Target, a histidine phosphatase family protein from Sphingomonas (possibly one domain of it): MRVRSLTMFRHAKTEHDSPSGRDFDRVLAERGRRDATRMGDEFRALGLSWDLVLSSPARRAAQTANLAGLDPVYDERIYDASTGYLLAIVQETPSSVRRLMLVGHNPGFEQLAAMLAGLPLDMATGTAVELVLPVDDWAAVGKERGTLARMLRPKELG

Starting binder, an 88-residue minibinder: MSVEEELKKAVEEAQKRVDEVYLSKDASKKEKKEAKKAYKLAIFILDQYYLEQGNLDGLIDYGDYYKKYIENETPELRKNRKLIFGDD

Predicted structure:
């Protein structure tokens, strides 16, 4: 049985307000920009890469992905996605993708990660969580518990 | 009351407690943190119950509570959303 790798990367620290007043347009705070860059550096130092990176198009998620040096494809469904929508997106992933990254938002990210890993966990802003899923195809994700393989937090980087 | 109904009620009670604490002028940072932790745990337990039953369609979405704040957002609700759910 082959396995699939799902990494969930919560956007970095964000300004409370936006000039437009719209949540969609909120941008990363200064610390968030530094953290996103540092997380990208850590991914490269660890030799991590993905066959597909899907990102929320919200400004803060897009900034996070781009500053981390990722090559995102934007999917509007990830913006404030429910756990169910996130699971559906994961299950729809083409079988040719072995390592999937999602960039997006809590609470959906934290809830889905905890659910699939079978253990409670917290995802602060800028956290990336890697789950190894015991599936031959993404459509089967959720039927069996995965394994929390990695948790990277910007505050824990040297 | 069934196990499912008890777990759903626990989620509802924890949700009401988060609302009470985060809208209160007098609640401490500790009370807010504890309320949020209890709510997340209640949802986690219900999710695990549904997974054990093989019922992915029954999952209670933590994000439905979050979307309540987005769909009806006022400046106060936006502030509370940020406090409850972090910088999202």
């Amino acid at each position: 049985m082959r396995v699939r790798s799902l990494t969930m990367f919560r956007h970095a620290k964000t300004e409370h307000d936006s000039p437009s007043g719209r949540d969609f347009d909120r941008v990363l705070a200064e610390r968030g920009r530094r953290d996103a860059t540092r997380m990208g550096d850590e991914f490269r130092a660890l030799g991590l890469s993905w066959d597909l990176v899907l990102s929320s198009p919200a400004r803060r998620a897009a900034q996070t992905a781009n500053l981390a040096g990722l090559d995102p494809v934007y999917d509007e469904r990830i913006y404030d996605a429910s756990t169910g929508y996130l699971l559906a997106i994961v299950q729809e992933t083409p079988s040719s993708v072995r390592r999937l990254m999602l960039v997006g938002h809590n609470p959906g990210f934290e809830q889905l990660a905890a659910m699939l890993a079978g253990l409670p966990l917290d995802m602060a802003t800028g956290t990336a969580v890697e789950l190894v899923l015991p599936v031959d195809d993404w459509a089967a994700v959720g039927k069996e518990r995965g394994t929390l393989a990695r948790m990277l937090r910007p505050k824990e980087l040297g | 009351m069934s196990v499912e109904e008890e777990l759903k009620k626990a989620v509802e009670e924890a949700q009401k407690r988060v609302d009470e604490v985060y809208l209160s002028k007098d609640a401490s940072k500790k009370e807010k943190k504890e309320a949020k932790k209890a709510y997340k745990l209640a949802i986690f337990i219900l999710d695990q119950y549904y997974l054990e039953q093989g019922n992915l369609d029954g999952l209670i979405d933590y994000g439905d509570y979050y979307k309540k704040y987005i769909e009806n957002e006022t400046p106060e609700l936006r502030k509370n959303r940020k406090l409850i759910f972090g910088d999202d």

The site had three parts. The binder's second helix lay along the target's Glu110, Gln111, Ala114 and Met115 and the loop from Gly118 to Asp122. The binder loop after that helix reached the target's Ser82, Thr83, Leu87, Pro107, Gln111 and Met115, while the binder's acidic tail sat by the target's His11 and Arg26. All structures and outcomes here were computed, so every statement about binding is a prediction from a modeled interface. Each step was made on, and compared with, the template, meaning the best design up to that point.

The first step was L51N, at a binder leucine in helix 2 that packed against the target's Met115. It was predicted to diminish binding sharply. No reliable pose emerged, probably because a small polar amide makes a poor partner for the greasy methionine side chain.

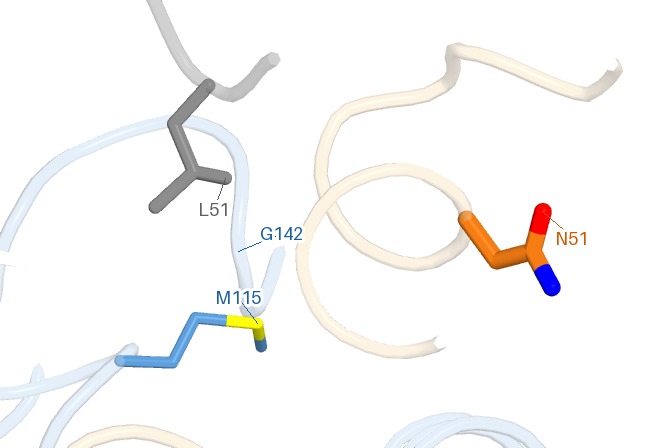
L51N overlaid on the template's pose near the target's Met115 and Gly142, with the old side chain gray, the new one orange and target residues blue. In every panel, a dashed line is a polar contact in that particular model; some don't hold up in repeat predictions, and the text doesn't count them.

Y62E replaced a binder loop tyrosine that lay against the target's Pro107 and Gln111 and hydrogen-bonded to Gln111 through its backbone. Predicted binding was essentially unchanged, and the template stayed. Glu62 made no lasting contact, but the tail gained a salt bridge from Asp87 to the target's Arg26 and a backbone hydrogen bond from Asp88 to the target's Arg60. These may have offset the loss.

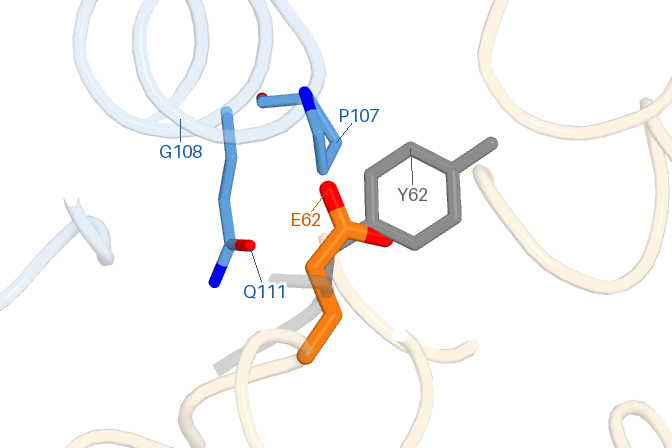
Y62E beside the target's Pro107, Gly108 and Gln111.

Next came F44Y/L59Y/D61N/D88Y. The binder's Phe44 had covered the target's Ala114 and Gly118 to Pro120, Leu59 had touched Met115, Asp61 had engaged Ser82 and Thr83, and Asp88 had held His11 and Arg26. Together the substitutions were predicted to diminish binding severely. The complex could not be modeled with confidence, and with all three parts of the site altered, no single change could be blamed.

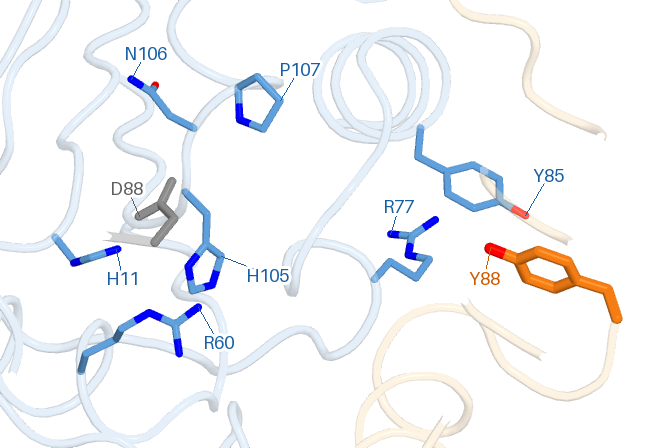
D88Y overlaid on the template's pose among target residues including His11, Arg60, His105 and Asn106.

In K40N/D47H/R78K/K82H, the binder's Lys40 had formed salt bridges with the target's Glu110 and Asp122, and Asp47 had hydrogen-bonded to Gln111. Arg78 had no steady partner, and Lys82 sat near the like charge of the target's Arg26. A steep fall in binding was predicted. There was no dependable pose to inspect; removing the charge at position 40 may have contributed, but this step did not isolate it.

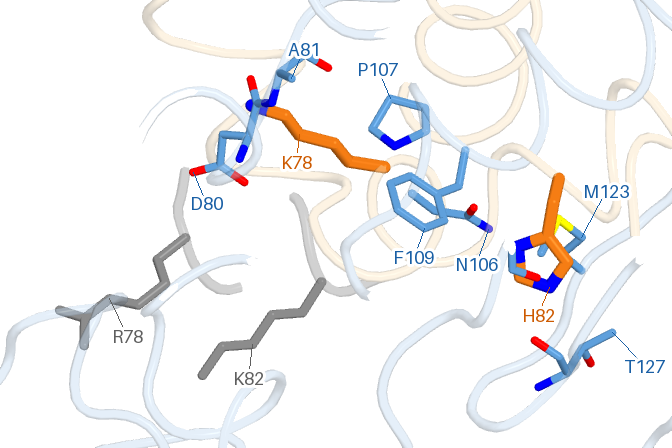
K82H and R78K overlaid on the template's pose, with target residues including Asp80, Ala81, Asn106 and Pro107.

I60H/Y62D/R78Y/D88H changed the two binder residues whose backbones bonded to the target's Gln111, along with the unpaired Arg78 and the Asp88 that lay on the target's His11. This set was predicted to diminish binding greatly. Its placement was too uncertain to reveal new contacts, though disturbing both loop and tail was a plausible cause.

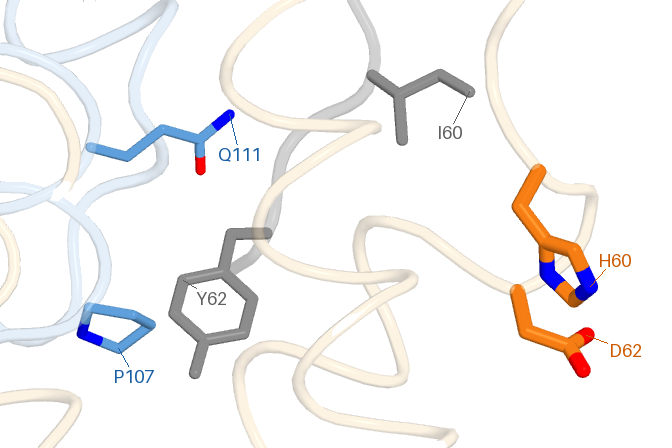
Y62D and I60H overlaid on the template's pose near the target's Pro107 and Gln111.

L59Q altered a binder loop leucine that rested on the target's Met115. Predicted binding dropped by a wide margin, and no trustworthy pose was found. As at position 51, a polar amide had replaced a leucine, which suggested that Met115 needed nonpolar cover from both the helix and the loop.

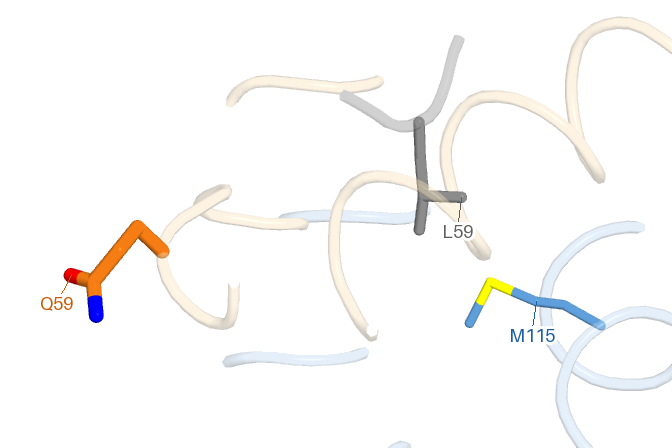
L59Q overlaid on the template's pose beside the target's Met115.

I70K involved an isoleucine in the binder's third helix that had no steady contact with the target. The substitution was predicted to boost binding and became the template. Lys70 only grazed the target's Asp80, while the binder's Asp87 gained packing and a hydrogen bond with His16 and a salt bridge with Arg26. A positive charge near Asp80 may have helped, but the benefit could equally have come indirectly through the tail.

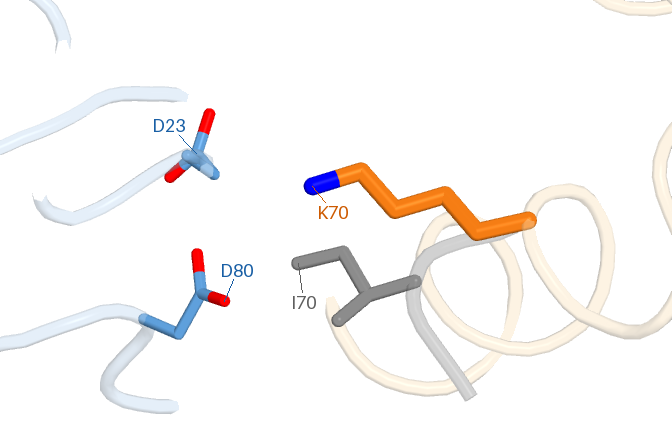
I70K with the target's Asp23 and Asp80.

K40L exchanged the binder lysine that bridged the target's Glu110 and Asp122. It was predicted to diminish binding. Leu40 merely brushed Glu110, and the binder's Asp87 stopped packing on His16. The likely reason was that a hydrocarbon side chain could not pair with two carboxylates.

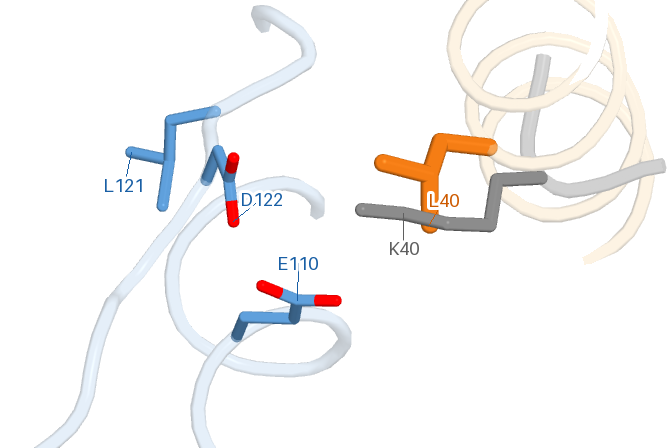
K40L near the target's Glu110, Leu121 and Asp122.

D47N was made at the helix 2 aspartate that had hydrogen-bonded to the target's Gln111. A boost in binding was predicted, and the substitution was carried forward. Asn47 packed on the target's Met115 instead; the binder's Leu56 picked up contact with Leu87, while its Tyr66 left Pro107. A neutral side chain of similar size was probably easier than a carboxylate to bury beside methionine.

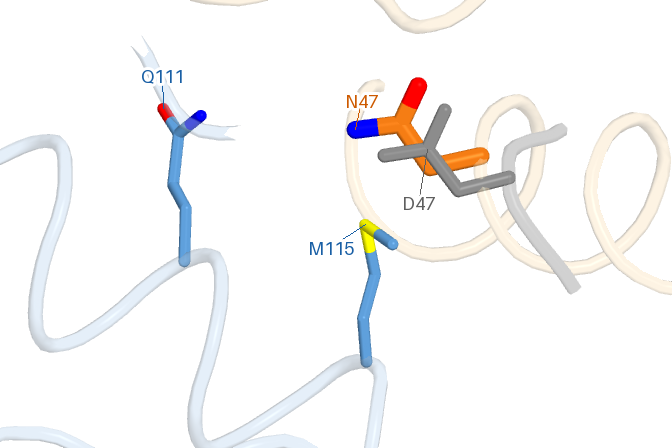
D47N with the target's Gln111 and Met115.

F44Y added a hydroxyl to the binder ring lying across the target's Ala114, Gly118, Leu119 and Pro120. The prediction was for diminished binding. Tyr44 kept that packing and even hydrogen-bonded to the backbone of Gly118 and Leu119, although the binder's Asp88 lost a backbone bond to His11. The new bonds may not have repaid the cost of taking a hydroxyl out of water.

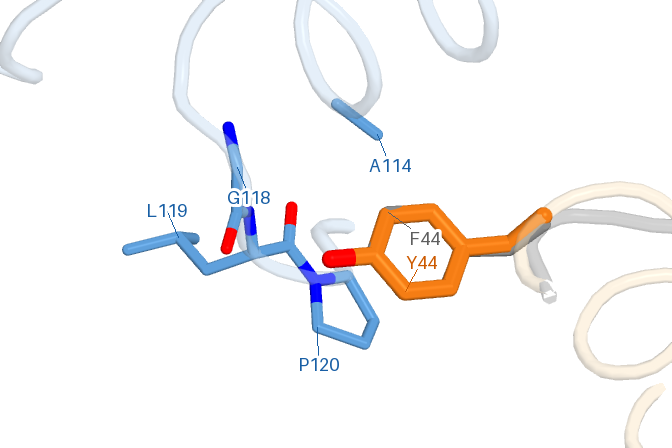
F44Y against the target's Ala114, Gly118, Leu119 and Pro120.

F44R put a charged side chain in place of the same ring on the same patch. It too was predicted to diminish binding. Arg44 packed only on the target's Ala114 and Leu119, and the binder's Asn47 came away from Met115. Both substitutions were consistent with a surface that preferred a flat, wholly nonpolar partner.

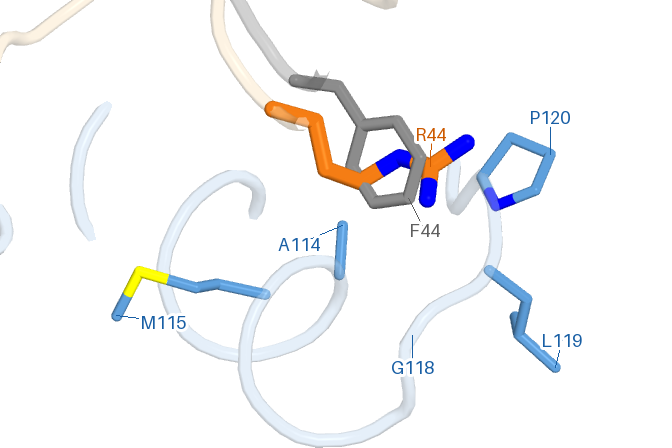
F44R with the target's Ala114, Met115 and Gly118 to Pro120.

Y62D was then tried alone. In this template the binder's Tyr62 hydrogen-bonded to the target's Glu110 as well as engaging Pro107 and Gln111. Binding was predicted to diminish drastically, and no credible pose remained. Since glutamate had been tolerated, loss of the ring was not a sufficient explanation. The shorter aspartate may have disturbed the loop, or the newer template may have relied more on the tyrosine.

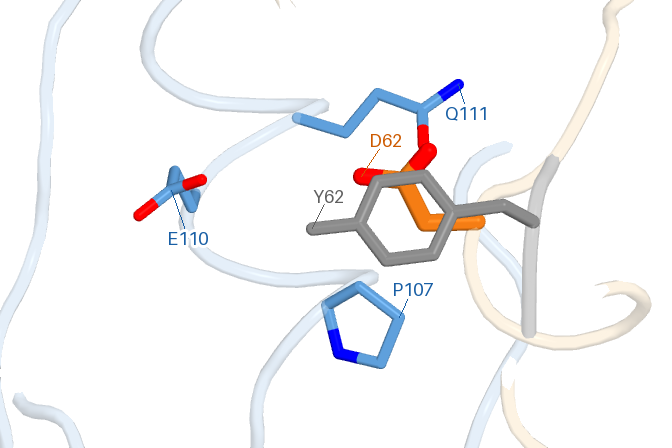
Y62D overlaid on the template's pose near the target's Pro107, Glu110 and Gln111.

I43F/Q48D/D61Q/K70L followed. The binder's Ile43 had just reached the target's Gln111, Gln48 had skimmed Ala114, Met115, Gly118 and Arg145, and Lys70 by then had no steady partner. Asp61 had packed on Ser82 and Thr83 and bonded to Gln111 and the Thr83 backbone. A large loss of binding was predicted. The binder shifted: Phe43 packed on the target's Gln111 and Ile60 on Gly84, but the other three new residues made no lasting contact, and Tyr62 lost Pro107 and its bonds to Glu110 and Gln111. Loosening of the loop was a likely factor, though no one substitution could be held responsible.

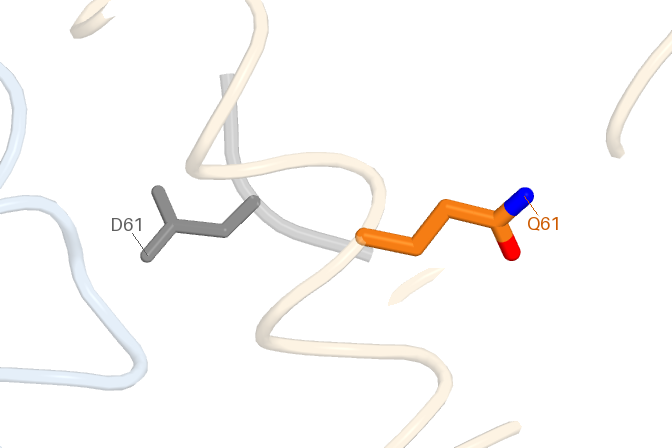
D61Q, with the template overlaid on the variant's pose and no target residue close enough to draw.

D61E lengthened by one carbon the binder aspartate that engaged the target's Ser82, Thr83 and Gln111. This was predicted to diminish binding. Glu61 kept the Ser82 and Thr83 contacts and added a bond to Thr83, but lost the one to Gln111, and the binder's Asp88 lost its backbone bond to His11. With the charge unchanged, the shorter side chain seemed simply to fit better.

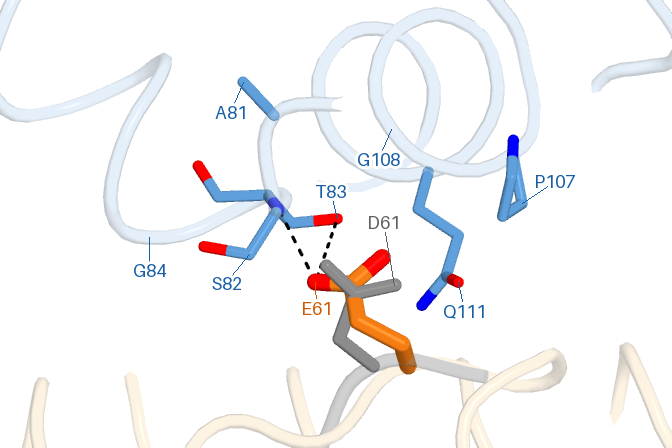
D61E among target residues including Ser82, Thr83 and Gln111.

K82Q changed a lysine in the binder's fourth helix that, in this template, packed on and hydrogen-bonded to the target's His16. It was predicted to boost binding and joined the template. Gln82 scarcely touched His16, so direct contacts did not explain the gain. Removing a positive charge from the vicinity of the target's Arg26 may have eased repulsion.

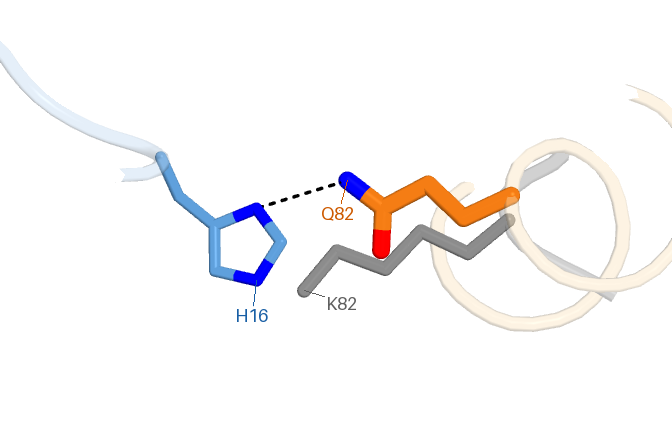
K82Q beside the target's His16.

In I45L/Q48M/K70I/F85V, only the binder's Gln48 had touched the target, lightly, at Ala114, Met115 and Gly118. The combination was predicted to boost binding and became the template. Met48 packed on the target's Met115 and Gly118, while the other three new residues had no steady contacts. The binder's Asp61 lost its bond to Gln111, and Tyr62 lost its Glu110 bond and Gln111 packing. Extra nonpolar cover from Met48 was a plausible reason, but it was not tested alone. The return to Ile70 showed that lysine was not required in this combination.

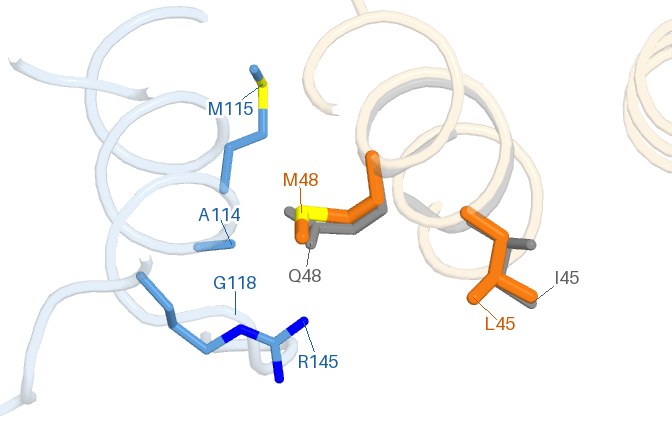
Q48M and I45L with the target's Ala114, Met115, Gly118 and Arg145.

The best design overall carried I45L/D47N/Q48M/K82Q/F85V. It had a confidently modeled interface and was predicted to bind far better than the starting binder.

Final binder: MSVEEELKKAVEEAQKRVDEVYLSKDASKKEKKEAKKAYKLAIFLLNMYYLEQGNLDGLIDYGDYYKKYIENETPELRKNRQLIVGDD

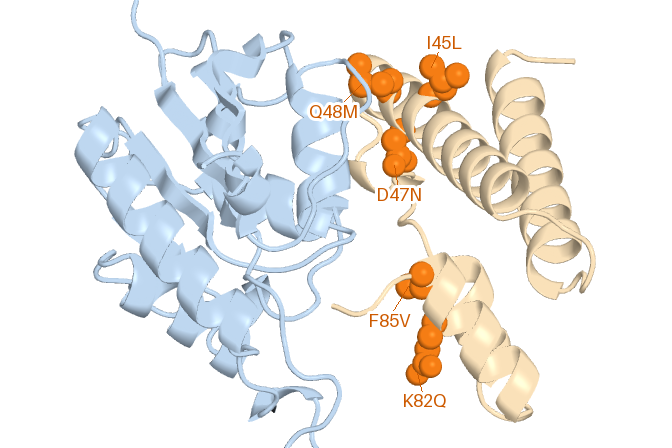
The whole final complex, with the target pale blue, the binder pale orange and the side chains that differ from the start as orange spheres.

The predictions favored a binder that surrounded the target's Met115 with uncharged side chains: leucines at 51 and 59, asparagine at 47 and, less certainly, methionine at 48. They favored phenylalanine at 44 over the target's Ala114 and Gly118 to Pro120, and lysine at 40 facing Glu110 and Asp122. In the binder loop, Leu56 lay on the target's Leu87, the short Asp61 engaged Ser82 and Thr83, and the backbones of Ile60 and Tyr62 held Gln111. Neutral glutamine was preferred to lysine at 82. In the final model the tail's Asp87 paired with the target's Arg26, and Asp88 with Arg10 amid His11, Arg60, His105 and Asn106, although neither aspartate was varied alone. The predictions argued against polar amides at 51 or 59, a hydroxyl or charge at 44, loss of the charge at 40, a longer acid at 61 and aspartate at 62.